The target was a phage tail fibre protein N-terminal domain-containing protein from Bacillota, possibly just one domain of it.

Target sequence: MSYQVTTLQARKDMAKARIGQIALPRITHIAFGTGGHAPGDVLTPVKPSETATALEQEVARYPIASATLINDTTVQYKVVIPKGTLNGVVLTEQALIDQNGKVVAIKTFGAKKKEPEDEFTFTWDEDF

Starting binder: SREAEIRRRLNEEMAELAADPEDRRILEFYDAIEAGEPLGEVMARYQALSARQRRRFFRILRKYGFSILEIGPGPDGRDRMRVRPADEDQ

Co-folded model of the target and the binder:
């Protein structure tokens, strides 16, 4: 079970970009955190508020390793959580972060505990 | 193709794990990935493995050049785990 929202601040930036006030900010990082779940229950994700501007408990950010169009309207981002980092951390939330440091989208999910031997790559599909 | 042959050899080594009850759990995890089971089920199997079993799983993957567990949406938009070649040095 997981939930995903595009934030209000991202939608505001999209509107400004459409009328030429700004260029659409690029996604530069995926952030990971330990919040976004029912109190005391890391297996039960809670739907993020669309007005959120941050993860509930961010613990790390990783730069985008690749960003590709996988069809005409979907960008797939990849990040690597390196082996030997975040060990013992129970990940329950992640976010797309743009070049201005704004949270563009938030996903909450059931607990993924990072173990020392884990070699995980995470992908995120941004649909337009 | 070379990749198809290497994946065949990977699958053969994974299948050999069935001979030992503890190693069989590693095979069950690998089979769940390859069957496209929902990520929650796959993660539960992974987290039930011991550290030794997880290290052995990744050691086998690295032997054949498959060392990346990719987590992200599958064709139906739901998150899956996938085994990917380790090609970041390409």
């Amino acid at each position: 079970m997981s939930y995903q929202v595009t934030t209000l601040q991202a939608r505001k930036d999209m509107a400004k970009a459409r009328i030429g006030q700004i260029a659409l900010p690029r996604i530069t990082h995926i952030a990971f955190g330990t919040g976004g779940h029912a109190p005391g229950d890391v297996l039960t994700p809670v739907k993020p508020s669309e007005t959120a501007t941050a993860l509930e408990q961010e613990v790390a950010r990783y730069p985008i390793a690749s960003a590709t169009l996988i069809n005409d309207t979907t960008v797939q981002y990849k990040v690597v959580i390196p082996k030997g980092t975040l060990n013992g951390v129970v990940l329950t939330e992640q976010a797309l972060i743009d070049q201005n440091g704004k949270v563009v989208a938030i996903k909450t999910f059931g607990a993924k505990k990072k173990e020392p031997e884990d070699e995980f790559t995470f992908t995120w599909d941004e649909d337009f | 193709s070379r990749e198809a042959e290497i994946r065949r050899r990977l699958n053969e080594e994974m299948a050999e794990l069935a001979a030992d009850p503890e190693d069989r759990r590693i095979l069950e995890f690998y089979d769940a990935i390859e069957a496209g089971e929902p990520l929650g089920e796959v993660m539960a199997r992974y987290q039930a493995l011991s550290a030794r079993q997880r290290r052995r799983f990744f050691r086998i993957l690295r032997k054949y050049g498959f060392s990346i567990l990719e987590i992200g949406p599958g064709p139906d938009g739901r998150d899956r785990m996938r085994v990917r070649p380790a090609d970041e040095d390409q």

None of these binders was made or tested, so all structures and binding effects are predictions.

The first candidate put glutamate in place of Gly72, a residue in the binder's first strand that grazed the target's Thr123. Against the incumbent, still the starting design, it likely lost on binding by a wide margin. No reliable complex emerged, perhaps because a long, charged side chain fitted poorly where the binder's strand paired with the target's.

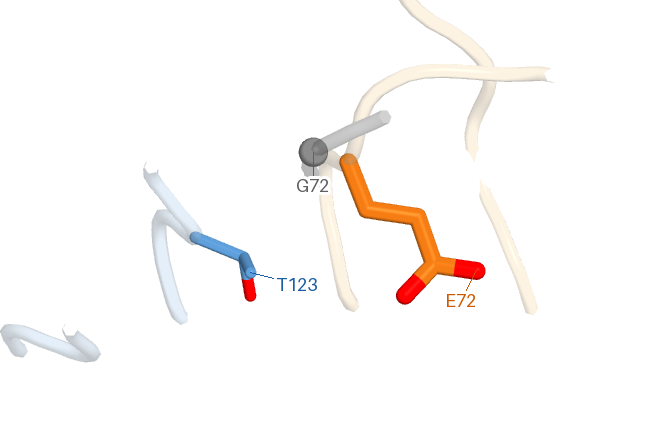
Glutamate (orange) in place of Gly72 (gray), near the target's Thr123 (blue). Here and below, any dashes link polar atoms that lie close in one sampled model; only those that persist from model to model count as bonds in the text.

Next came alanine in place of Met43, which lay against the target's Lys112 from the binder's third helix. The binder was predicted to hold on far more loosely than the incumbent, and its placement became uncertain. Lysine has a long hydrocarbon stem, and alanine was probably too short to cover it.

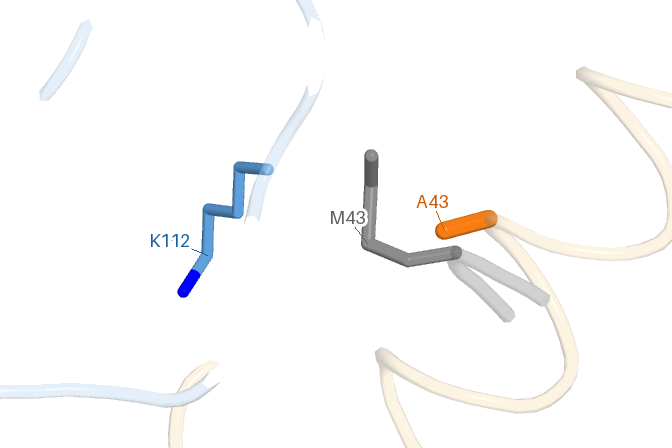
Alanine in place of Met43, beside the target's Lys112.

Tyrosine went in place of Ile71, a first-strand residue that nestled against the target's Lys112, Phe120 and Phe122 and made backbone hydrogen bonds to its Thr121 and Thr123. In silico, this looked like a downgrade. Tyrosine kept Lys112 and a bond to Thr123 but left both phenylalanines, while the binder's Leu69 and Pro73 also lost packing. The ring may have been too bulky for the site.

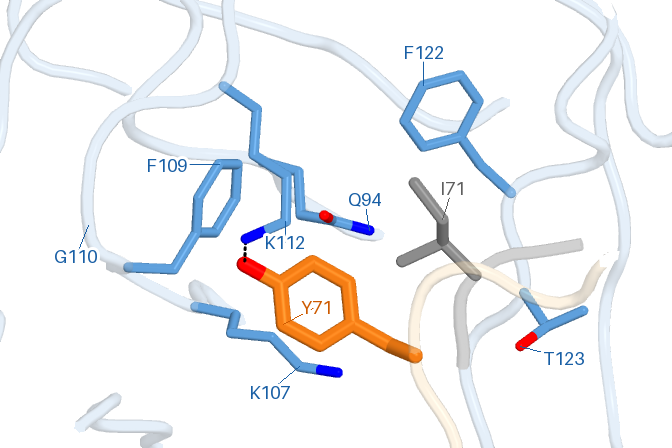
Tyrosine in place of Ile71, with target residues including Lys112, Phe122 and Thr123.

One position back, alanine was tried in place of Glu70, which formed a salt bridge with the target's Lys78 and rested on its Thr121 and Thr123. This candidate likely lost to the incumbent on binding. Alanine only brushed Thr121, and new contacts elsewhere apparently could not replace the charge pair and packing.

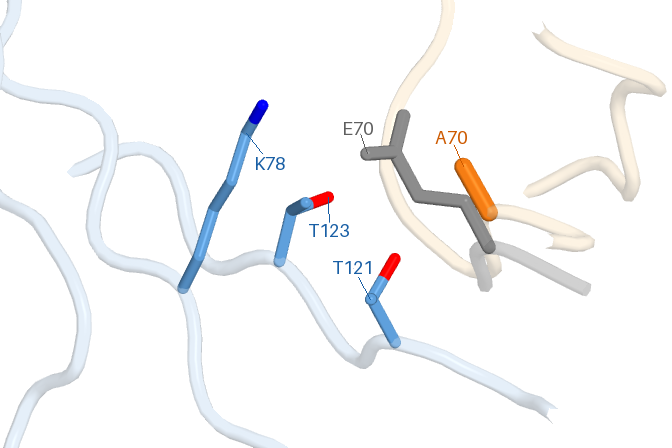
Alanine in place of Glu70, with the target's Lys78, Thr121 and Thr123.

The next candidate combined glutamate in place of Ile71, alanine in place of Gly72 and asparagine in place of Pro73. The old residues spanned the target's phenylalanine patch, Thr123 and Asp125. The predicted grip was about as tight as the incumbent's. Glu71 and Asn73 made little contact, but Ala72 reached the target's Trp124, and the binder's Ile68 took over Leu69's contacts with the target's Phe120 and Thr121. The strand seemed to have slipped into a comparable alternative pairing.

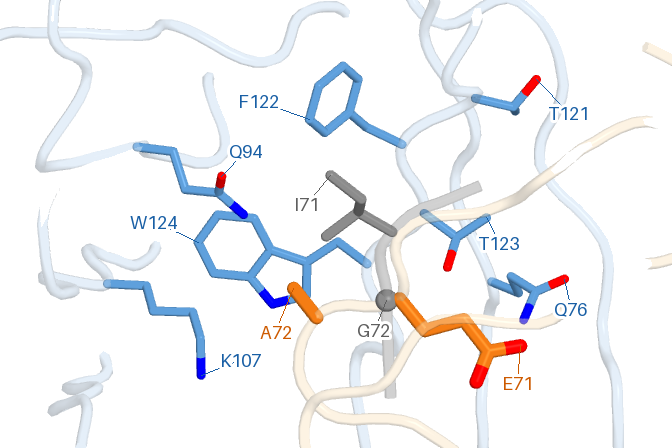
Glutamate in place of Ile71 and alanine in place of Gly72, with target residues including Gln76, Thr123 and Trp124.

In the binder's fourth helix, alanine went in place of Arg62, whose positive charge sat near the target's Lys83. Computationally, it looked like a wash. Alanine made no lasting contact, though the binder's Tyr46 and Gln47 picked up the target's Glu115 and Lys113, respectively. Any repulsion had probably been mild.

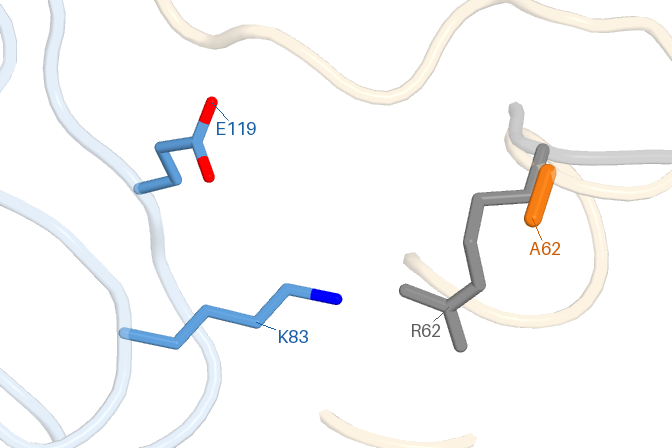
Alanine in place of Arg62, with the target's Lys83 and Glu119.

Lysine was then put in place of Tyr46, a third-helix residue that hydrogen-bonded to the target's Asp118 and leaned on both it and Phe120. Against the incumbent, this likely won on binding by a wide margin. Lysine formed a salt bridge with Asp118, and the binder's Gln47 settled against the target's Lys113. A flexible amine plausibly suited this acidic loop better than a neutral ring. This became the incumbent.

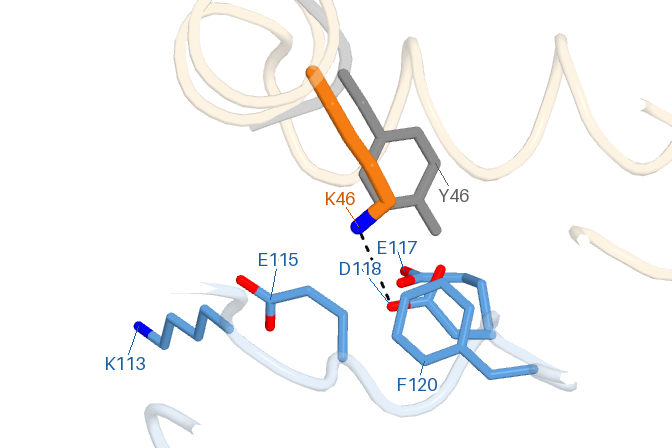
Lysine in place of Tyr46, with the target's Glu115, Glu117, Asp118 and Phe120.

On that background came phenylalanine in place of Lys46, phenylalanine in place of Leu69 and glycine in place of Pro73. Lys46 had paired with the target's Asp118, Leu69 with its backbone and Phe120, and Pro73 had touched its Asp125. The predicted hold was much looser than the incumbent's, with no dependable pose. Lost charge, added bulk and a floppier backbone could each have contributed.

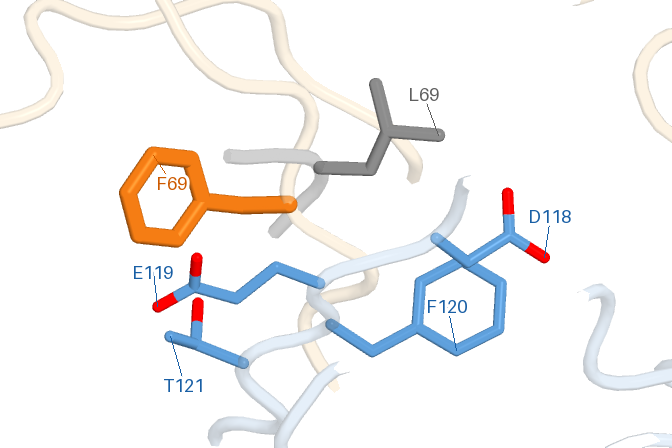
Phenylalanine in place of Leu69, laid onto the earlier design's pose, with the target's Asp118, Glu119, Phe120 and Thr121.

In the binder's second strand, valine went in place of Asp79, which made a salt bridge with the target's Lys107. In silico, it looked like a major downgrade. Valine found no stable partner, and the binder's Gln47 came off the target's Lys113. A negative charge seemed valuable beside this lysine-rich surface.

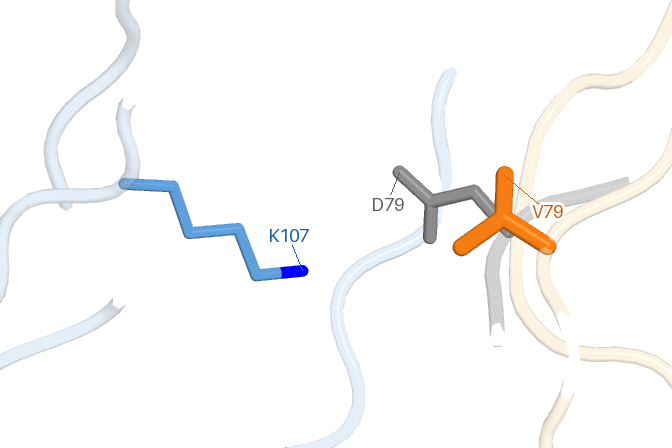
Valine in place of Asp79, near the target's Lys107.

Another candidate carried tyrosine in place of Lys46, valine in place of Pro73 and valine in place of Asp79, residues that had met the target's Asp118, Asp125 and Lys107, respectively. It likely lost heavily to the incumbent on binding, and could not be placed with confidence. Tyr46 and Val79 had each been the poorer choice in isolation, so little could be inferred about Val73.

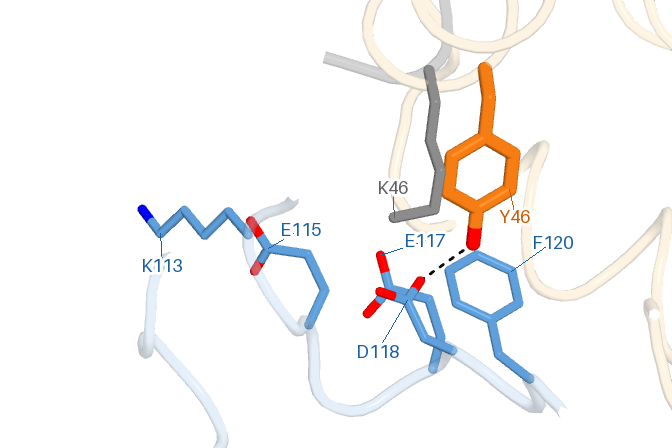
Tyrosine in place of Lys46, with the target's Glu115, Asp118 and Phe120.

Arginine was tried in place of Met43, the binder's contact on the stem of the target's Lys112. The binder was expected to hold on far more loosely than the incumbent. As with alanine, no convincing complex formed. Arginine had length but brought a positive charge toward a lysine, suggesting that this position needed both reach and nonpolar character.

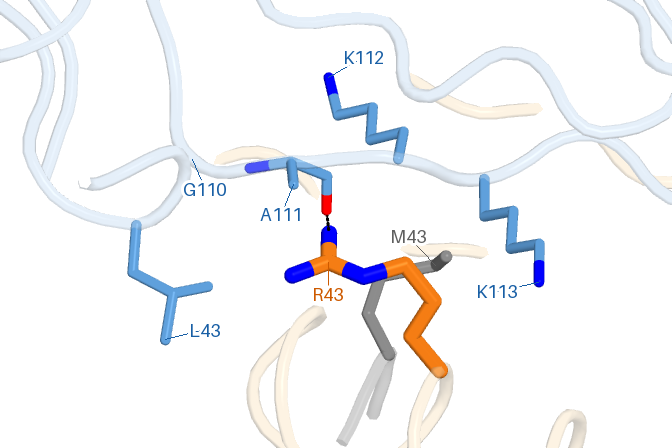
Arginine in place of Met43, with target residues including Lys112 and Lys113.

A helical turn away, methionine went in place of Leu39, which also rested on the target's Lys112. The calculation made it look like an upgrade. Methionine kept that contact, while the binder's Asp79 gained a salt bridge to Lys112 and its Arg84 a hydrogen bond to the target's Thr121. The more pliable side chain may have let the lysine reach the aspartate. This candidate took over as incumbent.

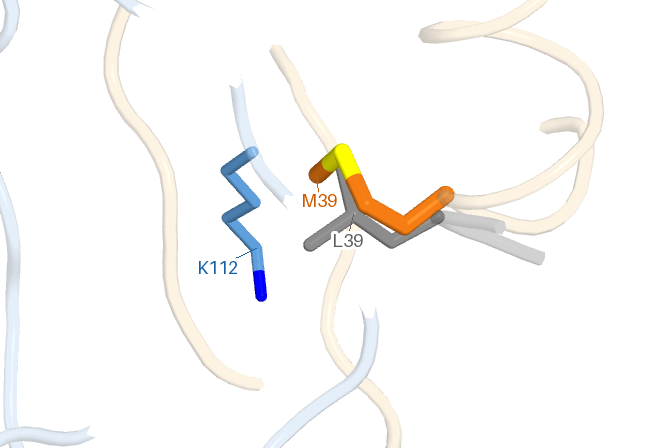
Methionine in place of Leu39, beside the target's Lys112.

The following candidate had leucine in place of Met39, tyrosine in place of Lys46 and valine in place of Pro73. The outgoing residues touched the target's Lys112, its Asp118 and Phe120, and its Asp125, respectively. Against the incumbent, it likely lost badly on binding. The replacements kept those partners, but the pose moved and the binder's Met43, Ile71 and Asp79 all left Lys112. Undoing both earlier gains probably explained much of the loss.

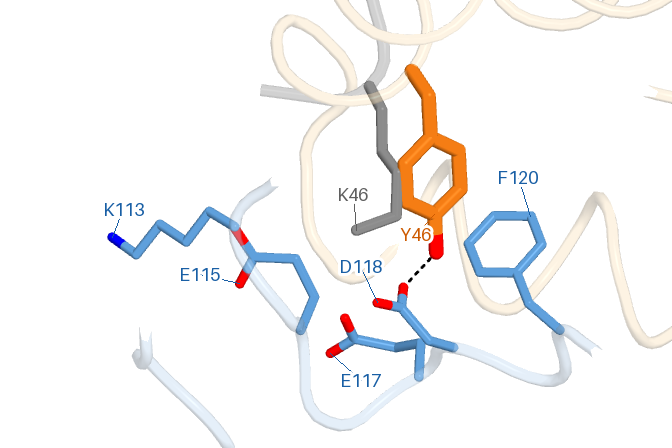
Tyrosine in place of Lys46, with the target's Lys113, Asp118 and Phe120.

Leucine in place of Met39 was next combined with arginine in place of Lys46 and asparagine in place of Gln47. Met39 had covered the target's Lys112, Lys46 had engaged its Asp118 and Phe120, and Gln47 had skimmed its Lys113. The modelled hold was far looser than the incumbent's. Leu39 stayed on Lys112, Arg46 kept Asp118 but turned toward the target's Lys113 and Glu115, and Asn47 lost touch. The binder's Arg84 also released the target's Thr121. No single mutation could be blamed from this comparison.

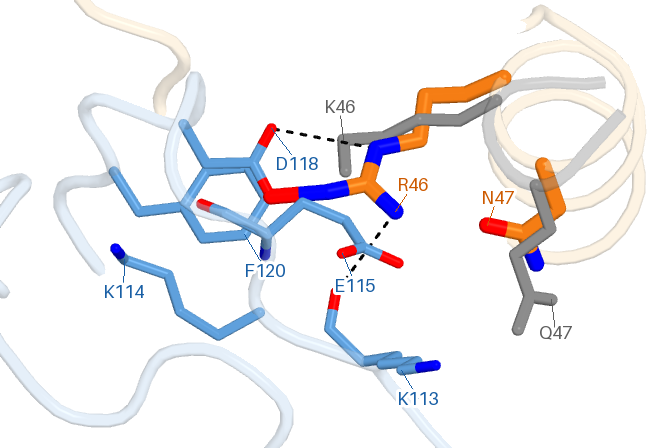
Arginine in place of Lys46 and asparagine in place of Gln47, with the target's Lys113, Glu115 and Asp118.

Arginine in place of Lys46 was then tried alone, at the contact with the target's Asp118 and Phe120. In silico, it looked like a downgrade, though a milder one than the preceding combination. Arginine retained the salt bridge, hydrogen-bonded to the target's Lys113 backbone and lay against its Glu115, but left Phe120. These contacts did not clearly explain the loss, although charge alone was evidently insufficient.

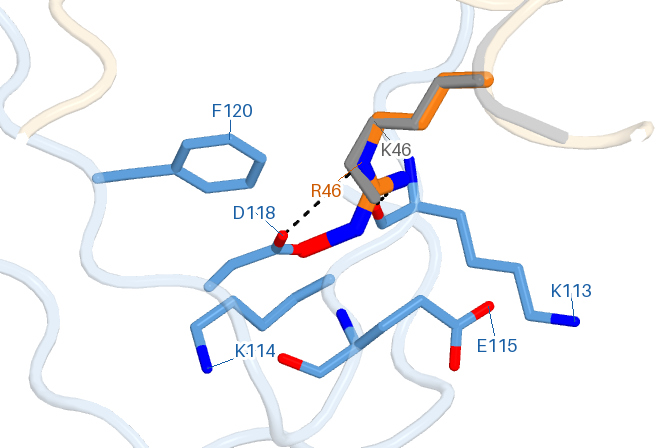
Arginine in place of Lys46, with the target's Lys113, Glu115, Asp118 and Phe120.

Then came serine in place of Ile71, asparagine in place of Pro73 and serine in place of Asp89. Ile71 had packed against the target's Lys112, Phe120 and Phe122, Pro73 had met its Asp125, and Asp89, in the binder's tail, had grazed its Val80. This likely lost to the incumbent on binding by a large margin. The pose shifted, with Ser71 only brushing the target's Thr123, Asn73 bonding to its Gln4 and Ser89 making no steady contact. The binder's Leu69 lost its backbone pairing, so disruption of the strand was a plausible cause.

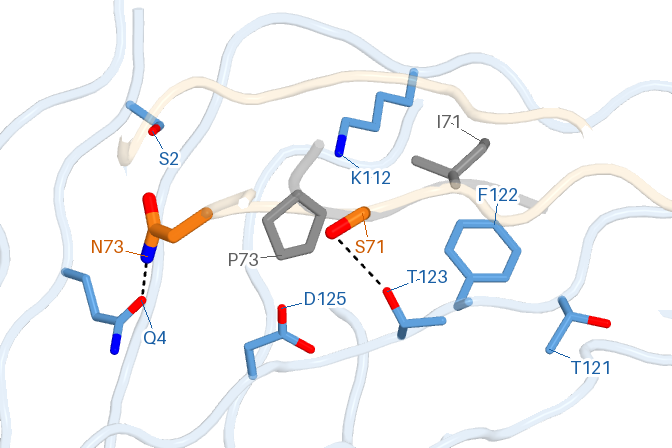
Serine in place of Ile71 and asparagine in place of Pro73, with target residues including Gln4, Phe122 and Thr123.

Another set placed phenylalanine in place of Leu69, histidine in place of Glu70 and proline in place of Met81. Leu69 had paired with the target's Glu119 and Thr121 backbone, Glu70 had bridged to its Lys78, and second-strand Met81 had lightly touched its Phe120. The binder was predicted to hold on much more loosely than the incumbent. Phe69 and His70 kept only glancing contacts, Pro81 had none that lasted, and the binder's Asp79 lost the target's Lys112. The lost pairing and salt bridges probably all mattered, and proline may have distorted the binder's sheet.

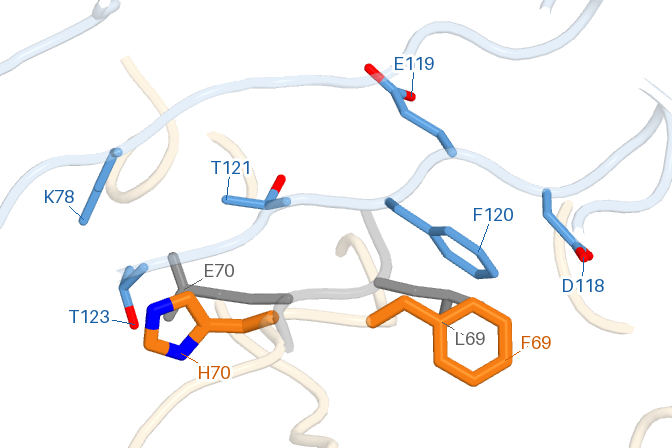
Phenylalanine in place of Leu69 and histidine in place of Glu70, with target residues including Lys78, Phe120 and Thr121.

A further candidate brought valine in place of Ile68, leucine in place of Ile71 and glutamine in place of Asp89. Ile68 had rested on the target's Glu119, Ile71 on its Lys112 and phenylalanines, and Asp89 had just reached its Val80. Computationally, this looked like an upgrade. Val68 and Leu71 preserved their predecessors' contacts and Gln89 packed more fully on Val80, although the binder's Arg84 lost its bond to the target's Thr121. A subtly better fit was plausible, but the mutations could not be credited separately. All were carried forward.

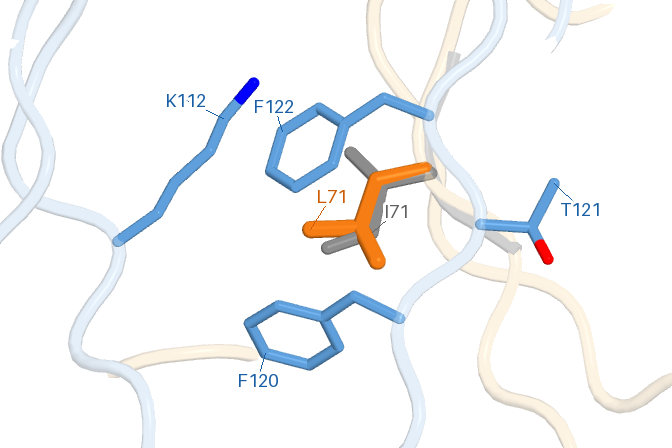
Leucine in place of Ile71, with the target's Lys112, Phe120, Thr121 and Phe122.

That candidate was the best overall, with a confidently modelled interface and far better predicted binding than the start. It differed by Met39, Lys46, Val68, Leu71 and Gln89.

Final binder: SREAEIRRRLNEEMAELAADPEDRRILEFYDAIEAGEPMGEVMARKQALSARQRRRFFRILRKYGFSVLELGPGPDGRDRMRVRPADEQQ

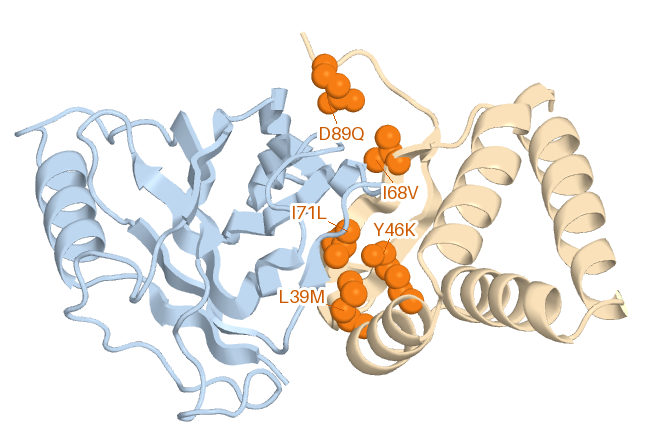
The final complex, with the target pale blue, the binder pale orange and the side chains that differ from the start as orange spheres.

Taken together, the predictions favored a binder that paired its strand with the target's Glu119 to Thr123. Leucine at binder position 69 and leucine or isoleucine at 71 suited the target's phenylalanines, while Glu70 answered its Lys78. The target's Lys112 was best met by methionines at binder positions 39 and 43, with Asp79 balancing its charge. For the target's acidic loop, lysine at binder position 46 beat both tyrosine and arginine opposite Asp118. The binder's Arg54 bridged to the target's Glu115 and Glu117, though it was never varied, and support for the binder's Val68, Leu71 and Gln89 came only as a group.

The predictions disfavored tyrosine at binder position 71, glutamate at 72, alanine or arginine at 43, and removal of the acids at 70 and 79. The binder's Arg62 seemed dispensable, and its Pro73 was never changed alone. What this target appeared to favor was intact strand pairing, aliphatic packing of moderate size and well-placed opposite charges.